# Recognition of an ECF-type sigma factor sensor by a helical minibinder

A site that mixes basic side chains with hydrophobic helical faces sets a double problem: a partner must complement the charges while fitting the nonpolar surface. Such was the site on this target, a sensor of an ECF-type sigma factor from Spirosomataceae.

Target sequence: MKFKPMRTKLLLSTFFLFLSVISFAQKPSGRSGGNMERIKAMKVGLITEKLQLTEEQAKTFWPTYNKFEGEKRQLSRTLREKMKLNAERELTEKEEIKRQDEVFALKAKEVDLAKKYRPEFLQSISAKQYSDLVLAEREFNQMLLRELHERRRERKD

Starting binder, 77 residues in three helices: DEESEEELIEKLFDELLEISGDDEEAERLLEIIVDEAEDMEEEGDESGEEIFEEVEEFLDQAIDAMIDALRESEEEE

Every structure and effect on binding described here came from computation, not experiment. Each variant was made from the baseline, the best design up to that point, and compared with it.

## E10A + L17V + V34G

Binder Glu10 formed salt bridges with target Arg80 and Lys84, Leu17 rested on Arg73 and Ser76, and Val34 grazed Leu12 and Phe16. Once these mutations were in the sequence, predicted affinity was much lower. Ala10 and Gly34 made no lasting contact, Val17 only brushed the target, and the binder shifted. Lost charge pairing and reduced bulk probably contributed.

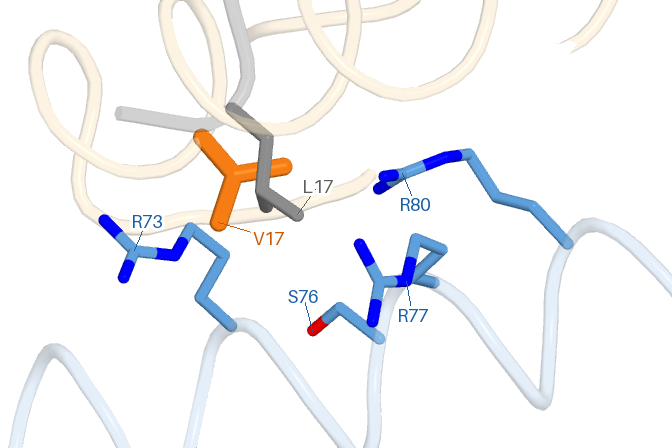
L17V beside target Arg73, Ser76 and Arg80, with the old side chain gray, the new orange and target residues blue. In every panel, a dashed line is a polar contact in that particular model; a bond that most other predictions lack is treated as absent in the text.

## I51S + F52Y + D60K

In binder helix 3, Ile51 touched target Phe15, Phe52 touched Leu19, and Asp60 paired with Arg38. With these mutations, the modelled binder appeared to bind far less tightly. No reliable bound arrangement emerged. Added polarity at a hydrophobic patch and a lysine facing arginine were plausible causes.

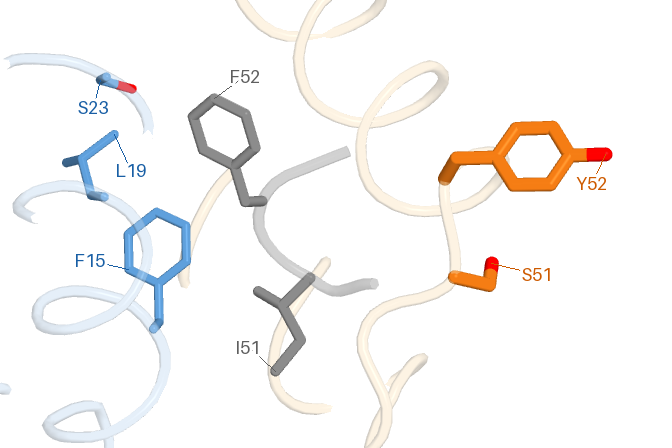
F52Y and I51S overlaid on the baseline pose, near target Phe15 and Leu19.

## E27A + F58Y + L59R

Binder Glu27 paired with target Arg80, Phe58 lay against Leu148, Arg151 and Arg152, and Leu59 met Asn35. This variant was expected to bind much less tightly. Its placement was uncertain, but removing an acid and adding a base probably suited the cationic site poorly.

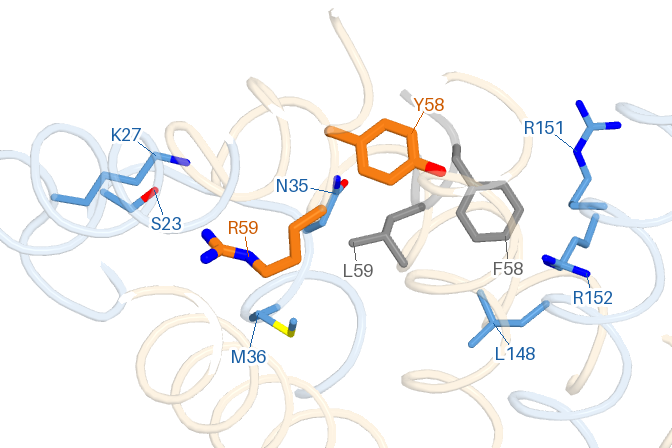
F58Y and L59R overlaid on the baseline pose, near target Asn35, Leu148, Arg151 and Arg152.

## E38P + E56R + L59Q

Binder Glu38 contacted target Thr8 and Leu12, while Glu56 hydrogen-bonded to target Asn35, which Leu59 also touched. With these mutations, computed affinity fell sharply. The complex could not be modelled reliably. Proline, lacking a backbone amide hydrogen, may have disrupted helix 2, and the charge reversal may have added repulsion.

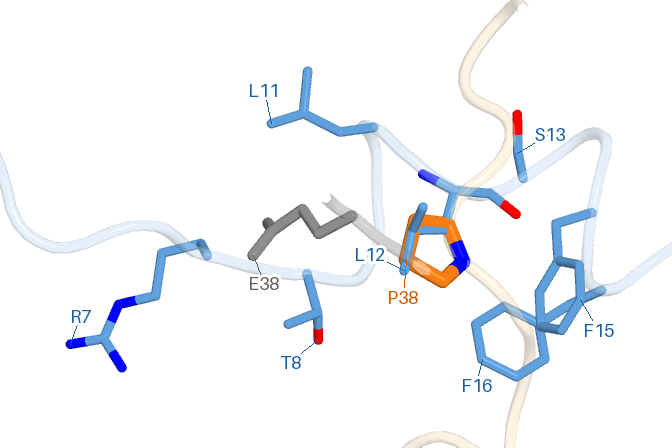
E38P overlaid on the baseline pose, near target Thr8, Leu11 and Leu12.

## F58L + M66Y

Binder Phe58 adjoined target Leu148, Arg151 and Arg152, while Met66 nestled among Met42, Phe140, Met143, Leu144 and Glu147. The mutations left a far weaker predicted binder. Leu58 only grazed Arg151, and Tyr66 retained just Phe140 and Met143. A rigid ring probably fitted less well than flexible methionine, though the mutations were not tested separately.

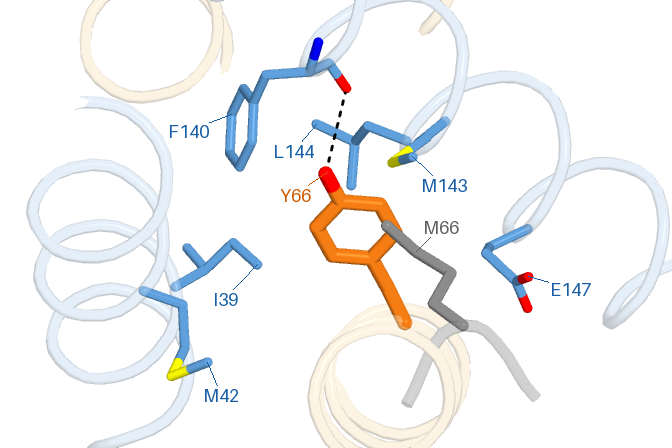
M66Y among target Met42, Phe140, Met143 and Leu144.

## E75L + E77Q

Glu75 and Glu77, in the binder's tail, had no persistent target partners. Once both were replaced, predicted affinity was essentially unchanged, and the starting design remained the baseline. Neither new residue engaged the target, which probably explained the indifference.

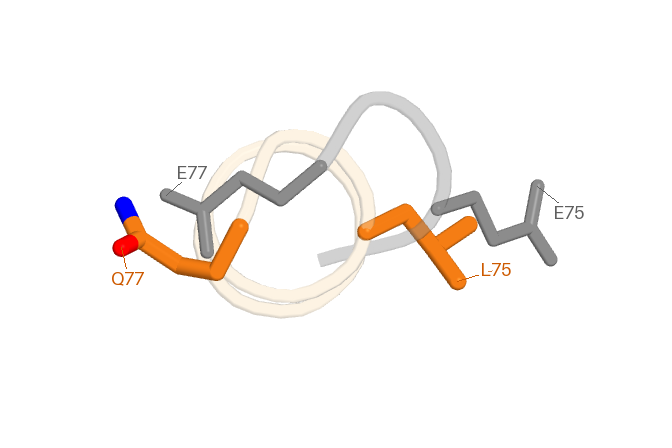
E77Q and E75L, with no target residue near enough to draw.

## L8Y + E27W

Binder Leu8 leaned on target Phe16 and Ser20, and Glu27 paired with Arg80. With both mutations, the modelled binder appeared to bind about as tightly, and the baseline stood. Neither aromatic residue found a lasting contact. The binder shifted, however, and new interactions, including a salt bridge from its Asp14 to target Arg80, may have compensated.

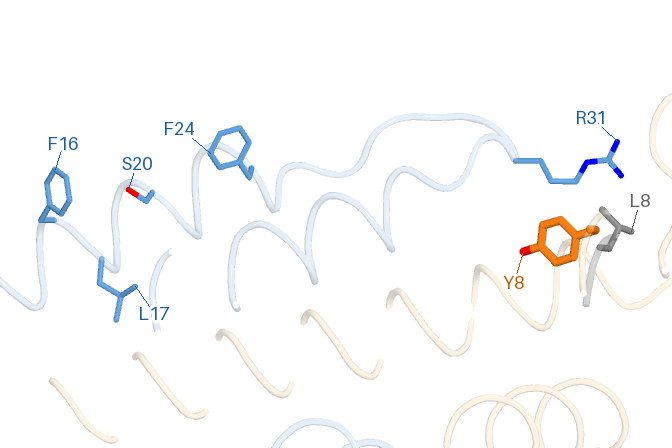
L8Y near target Phe16, Leu17 and Ser20.

## E10Q + E74L

Binder Glu10 bridged target Arg80 and Lys84, whereas Glu74 sat near the like-charged target Glu49. This variant was expected to bind less tightly. Gln10 offered only a hydrogen bond to Arg80, and Leu74 rested against Glu49. The lost salt bridges apparently outweighed any relief of repulsion.

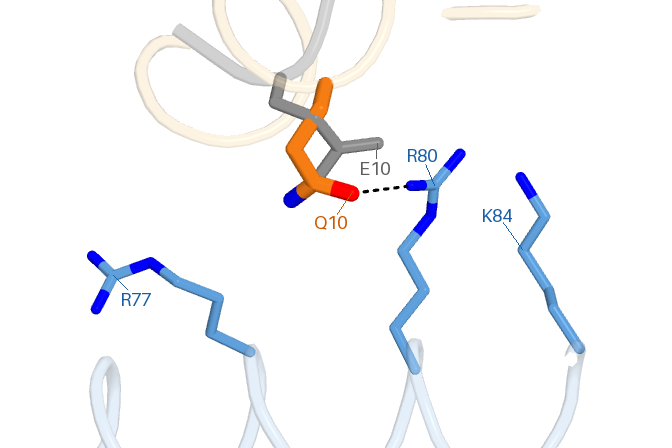
E10Q near target Arg77, Arg80 and Lys84.

## S20E + E36I + F52S

Binder Ser20 shared a backbone hydrogen bond with target Asn141, Glu36 paired with Arg152 and Arg155, and Phe52 touched Leu19. With these mutations, computed affinity fell. The binder adopted a different pose, with Ile36 against target Arg80 and both Glu20 and Ser52 disengaged. The original contacts may jointly have set its orientation.

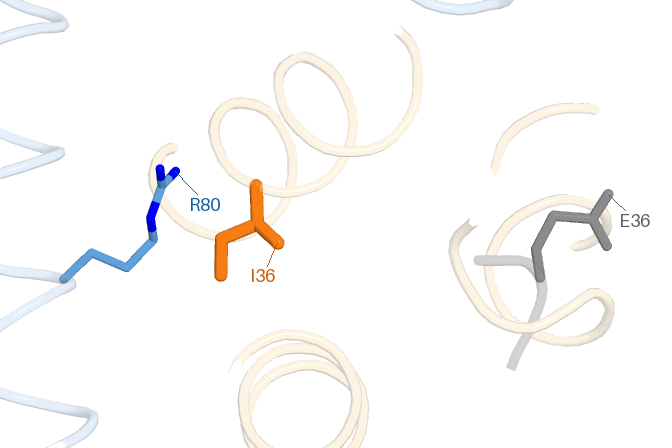
E36I near target Arg80, with the old binder overlaid on the new pose.

## E5Y + I32W + E41L

Binder Glu5 touched target Ser13, Ile32 fitted against Leu148 and His149, and Glu41 lay along Leu11 and Leu12. Swapping in these residues left a much weaker predicted binder. No dependable complex revealed why, although tryptophan may have been too bulky for the isoleucine's place.

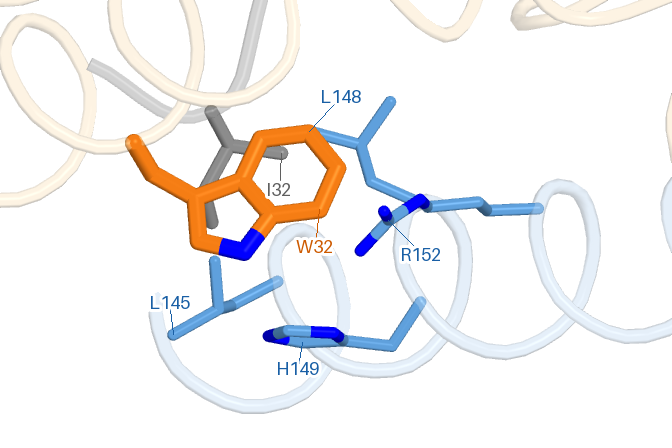
I32W near target Leu145, Leu148 and His149.

## E25D + D60N + E74G

Binder Glu25 touched target Asn141, Asp60 paired with Arg38, and Glu74 lay near Glu49. Once these mutations were in place, predicted affinity was higher, and this variant became the baseline. The shorter Asp25 added a hydrogen bond to Asn141, Asn60 hydrogen-bonded to Arg38, and Gly74 scarcely met Glu49. Better polar geometry and reduced repulsion may together have outweighed the lost salt bridge.

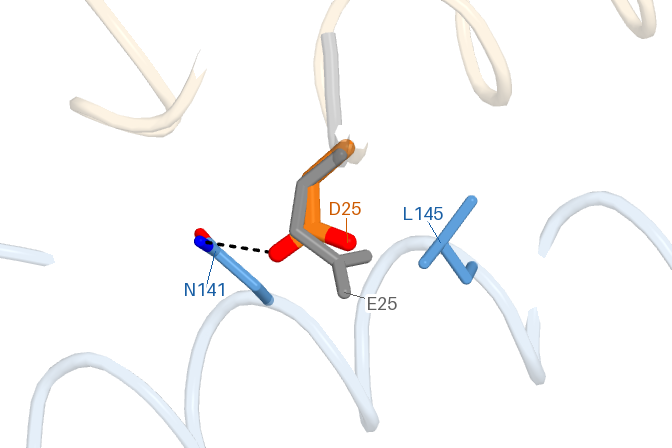
E25D beside target Asn141 and Leu145.

## I19V + E76L

Binder Ile19 sat against target Met36, Ile39 and Lys40, with a backbone hydrogen bond to Lys43, while Glu76 had no stable partner. With these mutations, the modelled binder appeared to bind more tightly, and both were carried forward. Val19 preserved those contacts, Leu76 reached target Gly45, and binder Glu75 gained a salt bridge to target Lys50. A better-seated tail was a plausible explanation, although neither mutation was isolated.

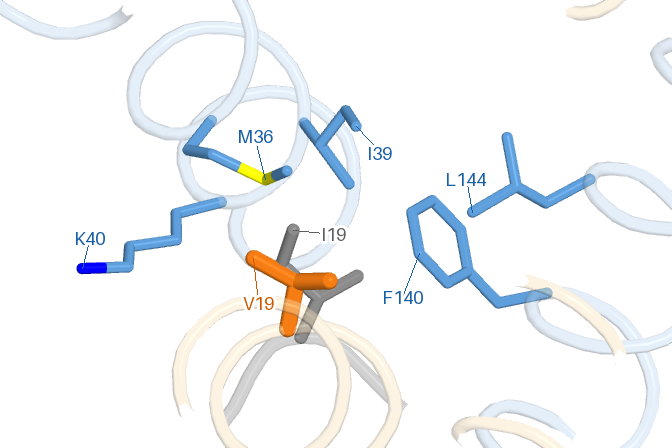
I19V among target Met36, Ile39 and Lys40.

## D14E + E75L

Binder Asp14 paired with target Arg77, and Glu75 now touched Leu46 and bridged to Lys50, near the like-charged Glu139. This variant was expected to bind about as tightly and was not retained. Glu14 reached both Arg77 and Arg80, while Leu75 still lay against Leu46 and Lys50. Binder Glu10 and Glu27 lost salt bridges, so gains and losses probably cancelled.

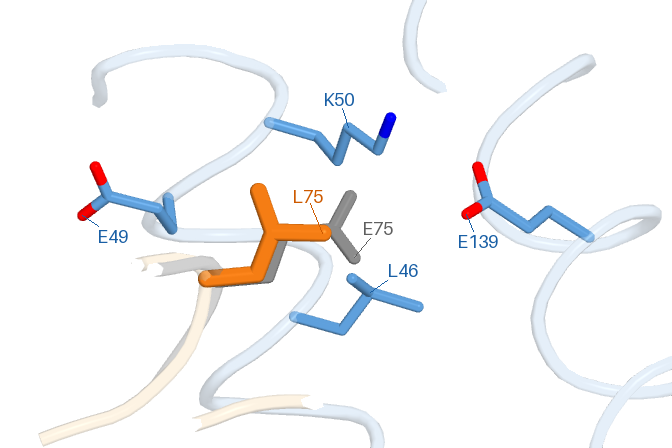
E75L near target Leu46, Lys50 and Glu139.

## D23Y + F58L + M66Y

Binder Asp23 lay near target Glu110, Phe58 covered Leu148, Arg151 and Arg152, and Met66 occupied the patch around Phe140. With these mutations, computed affinity fell steeply. Tyr23 found target Ser76, Leu79 and Arg80, and Leu58 kept the phenylalanine's partners, but Tyr66 again missed Leu144 and Glu147. This strengthened the suspicion against tyrosine without isolating it.

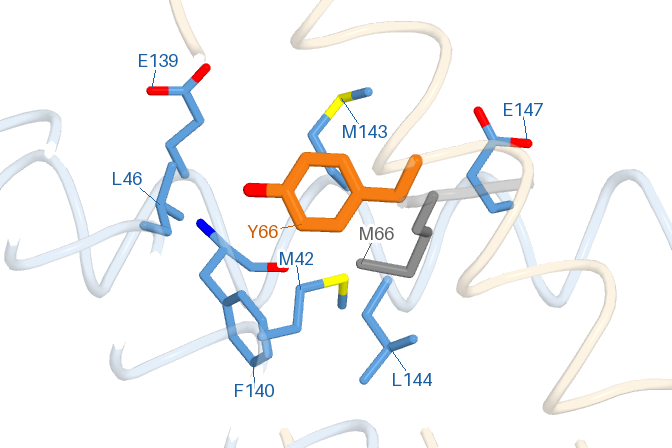
M66Y among target Met42, Phe140, Leu144 and Glu147.

## I9L + F52P

Binder Ile9 touched target Phe16, and Phe52 now sat among Phe15, Phe18, Leu19, Ile22 and Phe24. The mutations left a far weaker predicted binder, with no trustworthy placement. Proline probably both sacrificed aromatic packing and distorted helix 3.

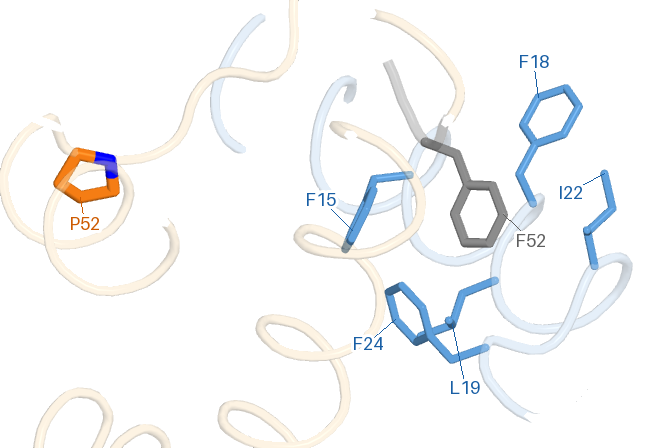
F52P overlaid on the baseline pose, near target Phe15, Phe18, Leu19 and Phe24.

## E10D + D14N + E36I

Binder Glu10 paired with target Arg80 and Lys84, Asp14 with Arg77, and Glu36 with Arg152 and Arg155. Once these were mutated, predicted affinity was much lower. In a shifted pose, Asp10 was disengaged, Asn14 grazed Arg77, and Ile36 merely leaned on Arg152. Both the charge and the reach of the original acids probably mattered.

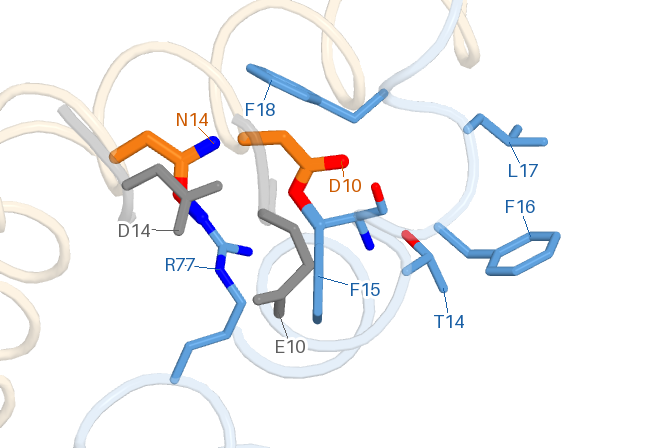
E10D and D14N near target Phe16 and Arg77, with the old binder overlaid on the new pose.

## E25D + D60N + E74G + I19V + E76L

The best design carried these five mutations. It was predicted to bind far better than the starting design, with a confidently modelled interface.

Final sequence: DEESEEELIEKLFDELLEVSGDDEDAERLLEIIVDEAEDMEEEGDESGEEIFEEVEEFLNQAIDAMIDALRESGELE

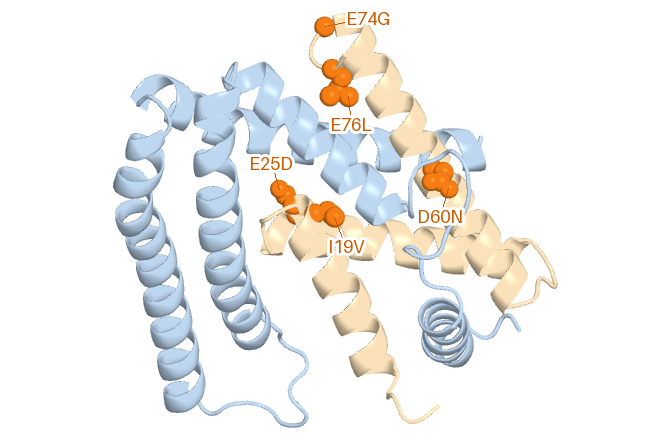
The final complex, with the target pale blue, the binder pale orange and mutated side chains as orange spheres.

The predictions favored acids facing the target's basic residues, notably binder Glu10 opposite Arg80 and Lys84, Asp or Glu at position 14 opposite Arg77, and Glu36 opposite Arg152 and Arg155. They also favored fitted hydrophobic side chains: binder Phe52 in the target's phenylalanine-rich patch, Ile32 and Phe58 against Leu148, Val19 beside Ile39, and flexible Met66 beside Phe140. Gains accompanied short hydrogen-bonding residues at binder positions 25 and 60, and a less acidic tail bearing Gly74 and Leu76.

They disfavored variants that placed proline within helices, added positive charge to helix 3, shortened or neutralized Glu10, made position 52 more polar, or put large rings at positions 32 and 66. Because mutations always came in groups, each single-position preference remained an inference.